Scientist: The target is a DUF4268 domain-containing protein from a Chloroflexota bacterium: MEEVRDAALGALPASLGAPVSRVVFTSLQVHFGDPRLHYEVWPVRKTGRIEVGLHLEGPREWSRAVAGRLAEHGDELRAALGPTYELEDWTASWCRLHTTLPLRPLDAALALEVGAALAGLVRASEPLLRHLNPGPAPSVPRQESGRGWRGR

The starting design is a 93-residue minibinder: MDEEEIEELKEEARQALFELAIAMQSGDEDDAFQLYKQVLDIIQQLAEVADSDEAEEAEELFEQVDSDFEVAIESGEFDEDLLEDIYEEVDSV

Predicted structure:
Amino acid sequence: MEEVRDAALGALPASLGAPVSRVVFTSLQVHFGDPRLHYEVWPVRKTGRIEVGLHLEGPREWSRAVAGRLAEHGDELRAALGPTYELEDWTASWCRLHTTLPLRPLDAALALEVGAALAGLVRASEPLLRHLNPGPAPSVPRQESGRGWRGR
Amino acid sequence: MDEEEIEELKEEARQALFELAIAMQSGDEDDAFQLYKQVLDIIQQLAEVADSDEAEEAEELFEQVDSDFEVAIESGEFDEDLLEDIYEEVDSV
């Protein structure tokens, strides 16, 4: 995933700012301030596919409202991303705009391909999201909870 | 919302946490990631359906669990003791 991250972030305009990224198990997550509104790369061995998507992982009303606003710009997104991306209600509360790629052993060529897909999604989506300015997912900020579940 | 839905969500969280522990023991990182997402989604639903006092407890639980997962994943110290503590906190809601 490091090579995928480096390829994607190297392809982004500096005007978007510096994203935050992390690897969670086998998956890469990238966000620009709200971890519940993030981009994700997930290689899924069971399906033989790599999932690349923009995830809306907040409360159901917020997730569906943001997805609905993205859907209002569906022609713009389809023109930028092509026909393989789908905007869907993914779980009970969460939505995503995603596509899949064939899973192969991760070499430099595949890392470049996946990184380019992630960068393309970010370039198409992030300016739109900033223009829409949906606000943070309604939740208590994590920083105020401190480090630990046993701390106070 | 009603207490039956809350108890069903608690049971689903318990099952997902148990399966997450198994996935981690077997080194199945793909299943572990899916179960991690499932646990967070269930806790999110619990926070959305609870009444005012229970909703506040569930929101605090979600924040604590989400923070604990993030720390554990970054440090590589994702273990059974953490999962047992999370289960006990879910059950207390």
């Amino acid at each position: 995933m490091e090579e995928v991250r480096d390829a994607a972030l190297g392809a982004l305009p500096a005007s978007l700012g510096a994203p935050v990224s992390r690897v969670v198990f086998t998956s890469l997550q990238v966000h620009f301030g709200d971890p519940r509104l993030h981009y994700e790369v997930w290689p899924v061995r069971k399906t033989g596919r790599i999932e690349v998507g923009l995830h809306l992982e907040g409360p159901r009303e917020w997730s569906r409202a943001v997805a609905g606003r993205l859907a209002e710009h569906g022609d713009e997104l389809r023109a930028a991303l092509g026909p393989t991306y789908e905007l869907e209600d993914w779980t009970a509360s969460w939505c995503r705009l995603h596509t899949t790629l064939p899973l192969r052993p991760l070499d430099a060529a595949l890392a470049l391909e996946v990184g380019a897909a992630l960068a393309g999604l970010v370039r198409a989506s992030e300016p739109l999201l900033r223009h829409l300015n949906p606000g943070p997912a309604p939740s208590v900020p994590r920083q105020e909870s401190g480090r630990g579940w046993r701390g106070r | 919302m009603d207490e039956e839905e809350i108890e069903e969500l608690k049971e689903e969280a318990r099952q997902a946490l148990f399966e997450l522990a198994i996935a981690m023991q077997s080194g199945d990182e793909d299943d572990a990631f899916q179960l991690y997402k499932q646990v967070l989604d269930i806790i999110q639903q619990l926070a959305e359906v609870a009444d005012s006092d229970e909703a506040e407890e569930a929101e605090e639980l979600f924040e604590q669990v989400d923070s604990d997962f993030e720390v554990a994943i970054e440090s590589g110290e994702f273990d059974e003791d953490l999962l047992e503590d999370i289960y006990e906190e879910v059950d207390s809601v």

Where do they meet?

Colleague: Binder helix 2 lies across the target's strands and loops. One end sits by target Phe25, Arg45 and Lys46, the middle crosses Trp42, Glu40, Glu57 and Trp94, and the other end reaches Pro59, Arg60 and Ser93. Binder helix 3 adds contacts with target Arg22, Val24, Phe25 and Arg36. All structures and binding outcomes here are computed, not measured.

Scientist: Call the best design so far the reference, with each candidate made from it and compared with it. What does the binder edit p.Lys37Tyr do?

Colleague: It is predicted to be tolerated, and the reference stays. In helix 2, lysine forms salt bridges with target Glu40 and Glu57 and lies against Trp90 and Trp94. Tyrosine keeps the tryptophan contacts and hydrogen-bonds to those glutamates and to target Gln29 and His38. The hydrogen bonds may compensate for the lost charge pairing.

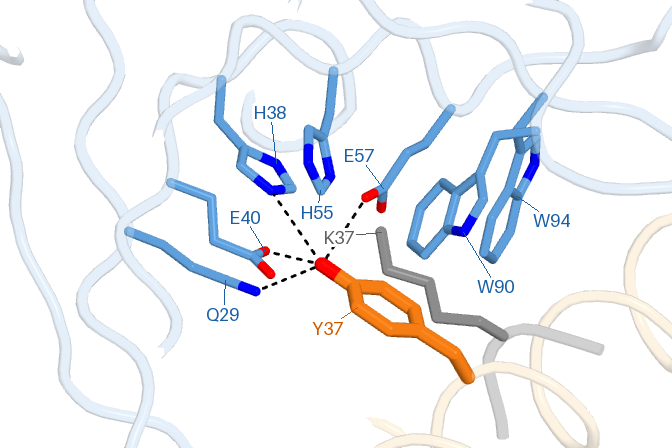
Binder p.Lys37Tyr, old side chain gray and new orange, with target residues including Glu40, Glu57, Trp90 and Trp94 in blue. Throughout, dashed lines are the polar contacts of just the one model drawn; some don't hold up in repeat predictions, and the text doesn't count them.

Scientist: And p.Asp68Tyr, in helix 3?

Colleague: Predicted binding is about the same, so aspartate stays. Neither side chain keeps hold of the target, which suggests that the ring has nothing to bury itself against.

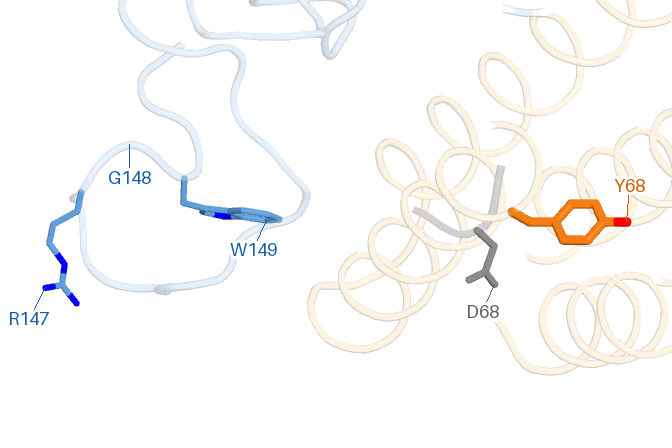
Binder p.Asp68Tyr with target Arg147, Gly148 and Trp149.

Scientist: What about p.Glu48Gln, in helix 2?

Colleague: This candidate scores level with the reference and is set aside. Like glutamate, glutamine rests on target Pro59 and hydrogen-bonds to Ser93 and the Arg60 backbone. Those bonds apparently don't require a negative charge.

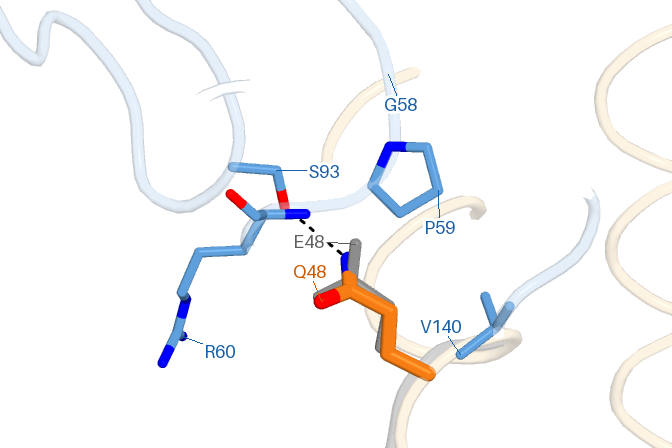
Binder p.Glu48Gln with target Pro59, Arg60 and Ser93.

Scientist: How does p.Phe33Ile fare?

Colleague: It is predicted to be tolerated, but isn't carried forward. From helix 2, phenylalanine touches target Val24, Phe25, Ser27, Glu40 and Trp42. Isoleucine covers a smaller patch, target Phe25, Thr26 and Trp42, while binder Asp28 gains a salt bridge to target Lys46. For all its contacts, the ring seems dispensable.

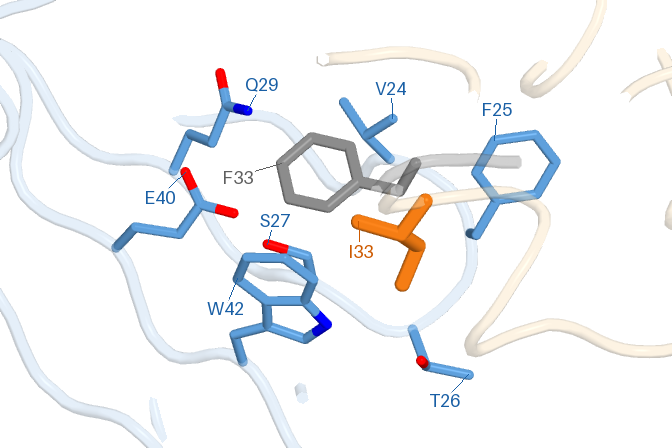
Binder p.Phe33Ile with target Phe25, Thr26, Glu40 and Trp42.

Scientist: What happens with p.Asp30Glu?

Colleague: It is predicted to bind better and becomes the reference. Early in helix 2, aspartate pairs with the charge of target Arg45 and hydrogen-bonds to its backbone and to Thr26. Glutamate gives up target Thr26 but keeps Arg45, touches Val44 and bonds to the Lys46 backbone. The extra methylene probably brings the carboxylate within better reach of those backbone amides.

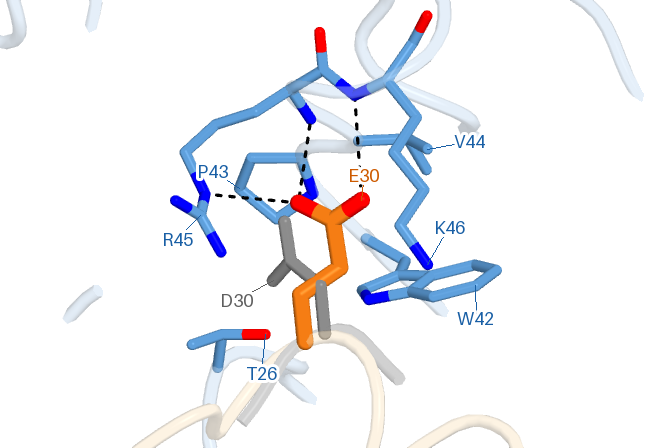
Binder p.Asp30Glu with target Thr26, Val44, Arg45 and Lys46.

Scientist: And p.Gln34His, a turn along the helix?

Colleague: Predicted binding hardly changes, so glutamine remains. It lies against target Trp42, which histidine only grazes. That particular contact seems to contribute little.

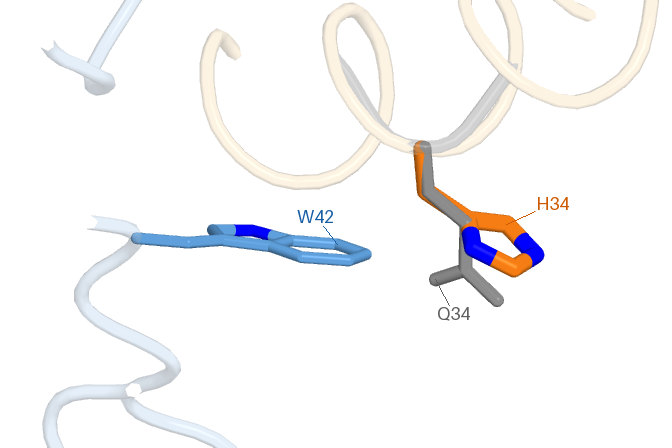
Binder p.Gln34His with target Trp42.

Scientist: What does p.Ala32Leu give?

Colleague: A tie by the score, leaving the reference unchanged. Both helix 2 side chains touch target Phe25. With leucine the binder shifts, and its Glu29 loses contact with that ring, so the added hydrophobic bulk may just trade one contact for another.

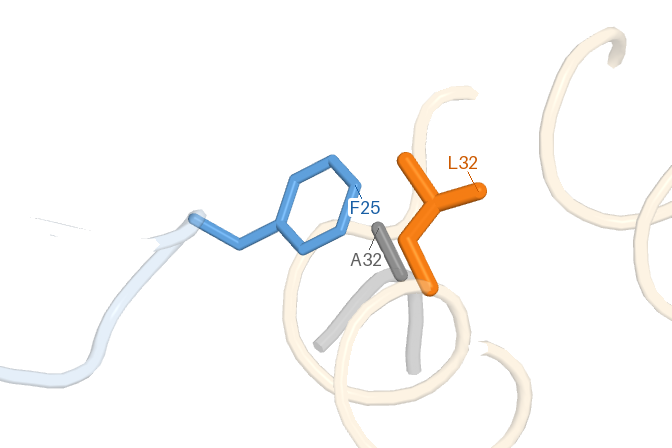
Binder p.Ala32Leu with target Phe25.

Scientist: How about p.Gln44Thr?

Colleague: The edit is predicted to be tolerated, with no gain to keep. Glutamine in helix 2 hydrogen-bonds to target Arg36 and touches Pro59. The shorter threonine merely brushes target Glu57 to Pro59, Ser93 and Trp94, and the binder moves. The contacts don't explain why that costs so little.

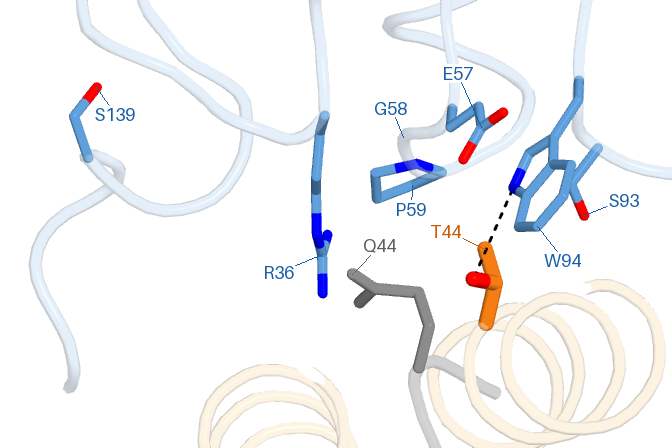
Binder p.Gln44Thr with target Arg36, Pro59, Ser93 and Trp94.

Scientist: Over in helix 3, what about p.Ile73Ser?

Colleague: Predicted binding is stronger, and serine joins Glu30 in the reference. Isoleucine sits against target Val24. Serine touches both Val24 and Phe25 and hydrogen-bonds to the Phe25 backbone. Elsewhere, binder Phe62 gains target Trp94, while binder Glu29 and Phe78 leave target Phe25. A small hydroxyl side chain may suit this spot because polar backbone is accessible beside the hydrophobic side chains.

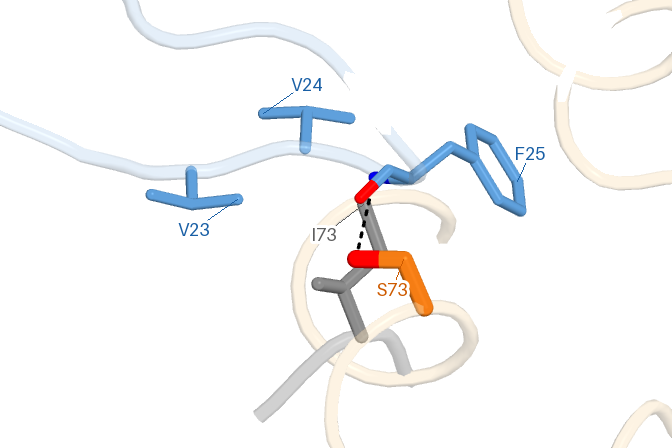
Binder p.Ile73Ser with target Val23, Val24 and Phe25, the old binder superimposed on the new pose.

Scientist: What does p.Glu48Asp do?

Colleague: This candidate scores above the reference and replaces it. Aspartate keeps the hydrogen bonds to target Ser93 and the Arg60 backbone, but loses glutamate's packing against Pro59 and Arg60. Binder Gln44 now settles against target Ser93 and Trp94. Since glutamine at binder position 48 makes no difference, length is the likelier cause: a shorter link may draw the helix closer.

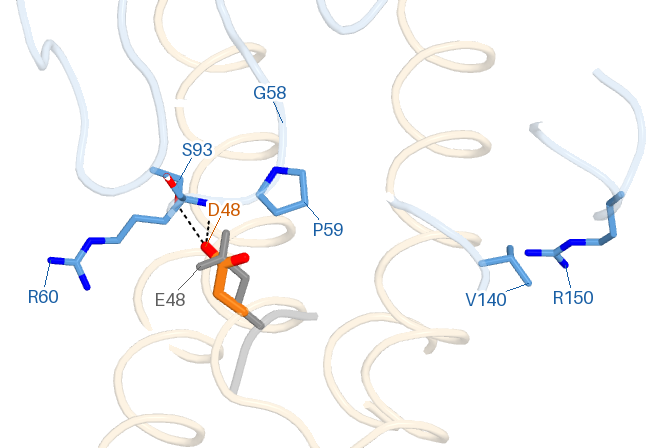
Binder p.Glu48Asp with target Pro59, Arg60 and Ser93.

Scientist: And p.Glu30Tyr?

Colleague: It is predicted to be severely damaging, so glutamate stays. Glutamate lies against target Val44 and Arg45 and bonds to the Arg45 and Lys46 backbone. The tyrosine candidate can't be placed reliably on the target, so its contacts are unknown. Presumably a bulky neutral ring can't stand in for a carboxylate at this basic site.

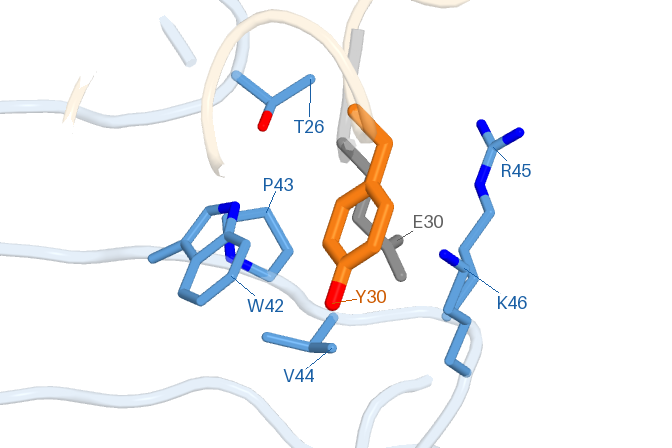
Binder p.Glu30Tyr, superimposed on the earlier design's pose, with target Val44, Arg45 and Lys46.

Scientist: What comes of p.Phe33Glu?

Colleague: It scores about even and isn't adopted. Glutamate retains the ring's contacts with target Phe25, Ser27 and Trp42, and adds hydrogen bonds to Ser27 and the Thr26 and Ser27 backbone. But it sits near the like charge of target Glu40, and binder Lys37 loses its salt bridge to target Glu57. The gains and costs may cancel.

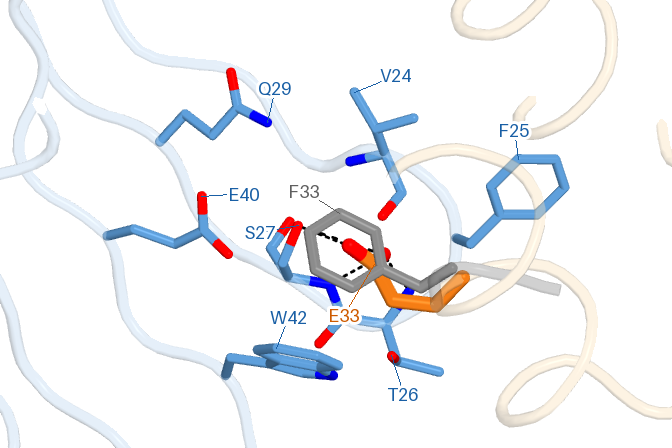
Binder p.Phe33Glu with target Phe25, Thr26, Ser27, Glu40 and Trp42.

Scientist: How does p.Glu63Met compare?

Colleague: It is neither superior nor inferior by the score, and the reference holds. From helix 3, glutamate skims target Ser139, and methionine skims Pro35 and Arg36. The position looks too peripheral for either to matter much.

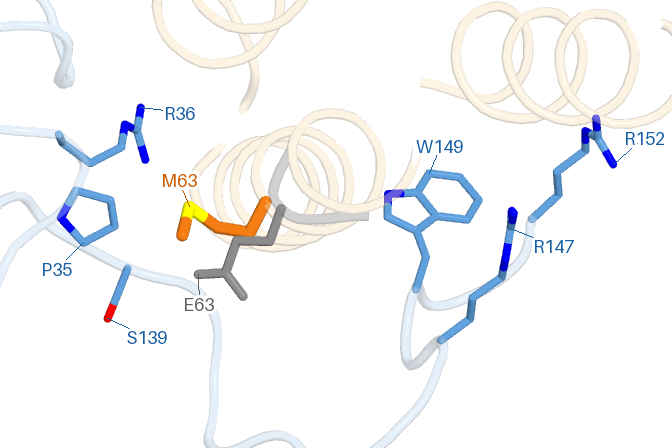
Binder p.Glu63Met with target Pro35, Arg36 and Ser139.

Scientist: And p.Glu56Asp, in the same helix?

Colleague: That is predicted to be tolerated, though not kept. Glutamate reaches target Val140, whereas the shorter aspartate makes no lasting contact. The interaction appears to be minor.

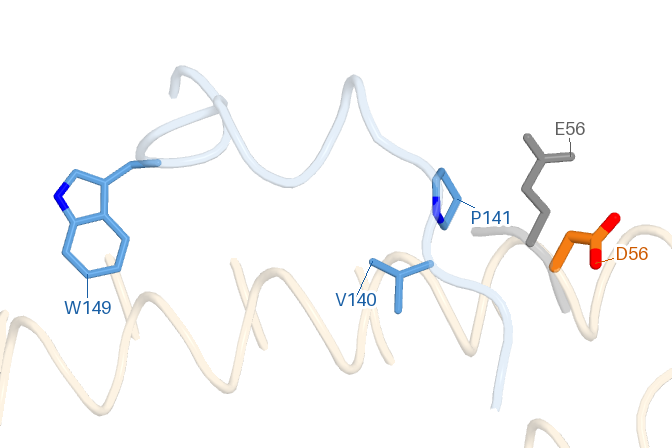
Binder p.Glu56Asp with target Val140, Pro141 and Trp149.

Scientist: What about p.Leu40Arg, in the middle of helix 2?

Colleague: Predicted binding is weaker, so leucine is retained. It rests against target Trp94. Arginine keeps that contact and adds a salt bridge to target Glu57, but binder Phe62 loses target Trp94 and binder Glu56 loses target Val140. The bridge probably can't repay the cost of stripping water from a charge and disturbing the packing around the tryptophan.

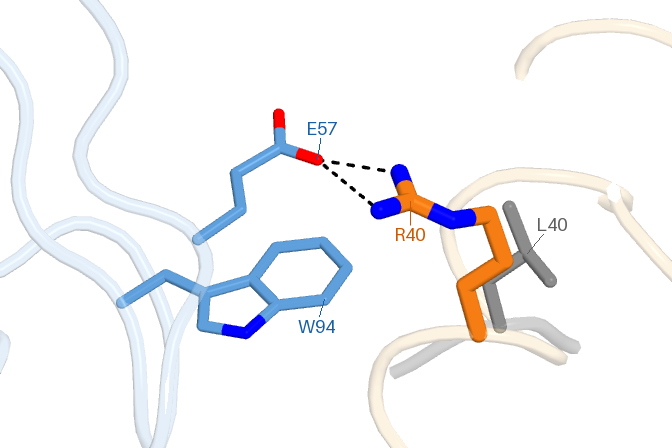
Binder p.Leu40Arg with target Glu57 and Trp94.

Scientist: What happens with p.Phe33Gly?

Colleague: It is predicted to be advantageous and enters the reference. The ring's broad contact shrinks to a faint touch on target Phe25 and Trp42. Meanwhile binder Lys37 gains contact with target Trp42, and binder Asp48 with target Pro59. Removing the side chain may let helix 2 seat better than phenylalanine, isoleucine or glutamate allows, although glycine usually destabilizes helices. The new Lys37 contact is unlikely to be the whole reason, because p.Phe33Glu gives it too.

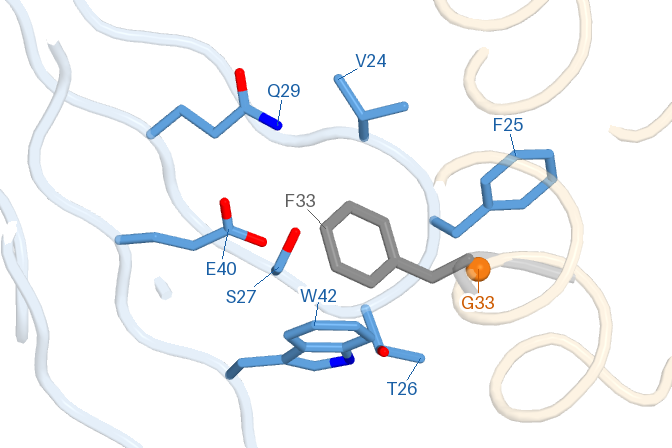
Binder p.Phe33Gly with target Val24, Phe25, Ser27, Glu40 and Trp42.

Scientist: And with p.Ser73Gly?

Colleague: That candidate is inferior by the score, and serine stays. Glycine loses the contact with target Val24 and the hydrogen bond to the Phe25 backbone, and scarcely reaches Phe25 at all. This suggests that serine's advantage over isoleucine involves its hydroxyl, beyond simply being small.

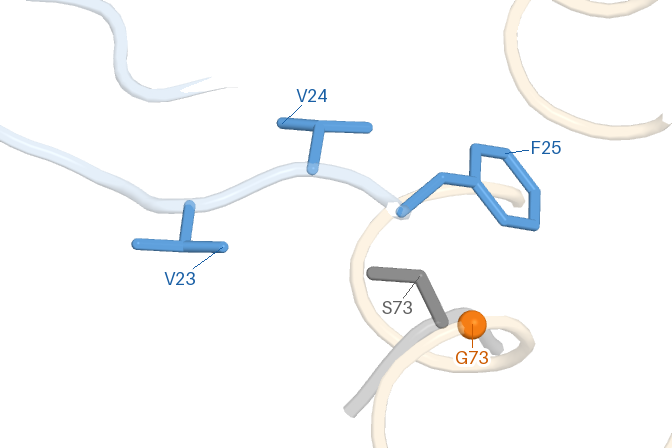
Binder p.Ser73Gly with target Val23, Val24 and Phe25.

Scientist: How does p.Glu59Phe fare?

Colleague: It is predicted to bind worse and is dropped. Glutamate in helix 3 forms a salt bridge with target Arg36. Phenylalanine instead leans on target Arg36 and Ser139, and binder Asp48 loses contact with target Pro59. The arginine seems better served here by an opposite charge than by a ring.

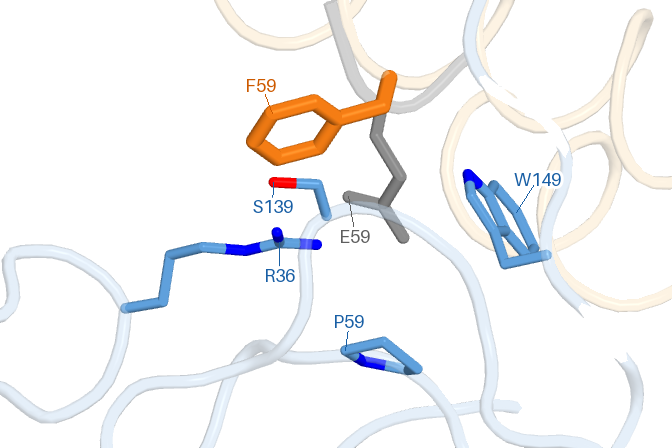
Binder p.Glu59Phe with target Arg36, Pro59 and Ser139.

Scientist: Which design comes out best overall?

Colleague: The one carrying p.Asp30Glu + p.Phe33Gly + p.Glu48Asp + p.Ile73Ser. It scores far above the start, and its interface is predicted with confidence. Its sequence is: MDEEEIEELKEEARQALFELAIAMQSGDEEDAGQLYKQVLDIIQQLADVADSDEAEEAEELFEQVDSDFEVASESGEFDEDLLEDIYEEVDSV

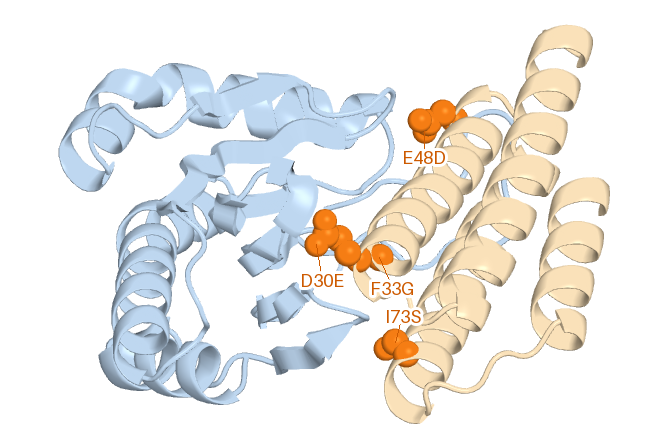
The whole final complex, target pale blue and binder pale orange, with side chains that differ from the start as orange spheres.

Scientist: So what does this target want from a binder?

Colleague: The predictions favor polar side chains sized to reach its backbone. Those are binder Glu30 for target Arg45 and Lys46, the shorter binder Asp48 for target Arg60, with a bond to Ser93 alongside, and binder Ser73 for target Phe25. Between them, they favor glycine at binder position 33, hydrophobic leucine at 40 against target Trp94, and an acid at 59 opposite target Arg36. Binder Lys37 pairs with target Glu40 and Glu57, though tyrosine scores similarly in the starting design.

They argue against aromatic rings at binder positions 30 and 59, arginine at 40 and glycine at 73. The edits tried at binder positions 32, 34, 44, 56, 63 and 68 leave predicted binding about the same. On this surface, the predictions seem to reward well-placed hydrogen bonds more than added bulk.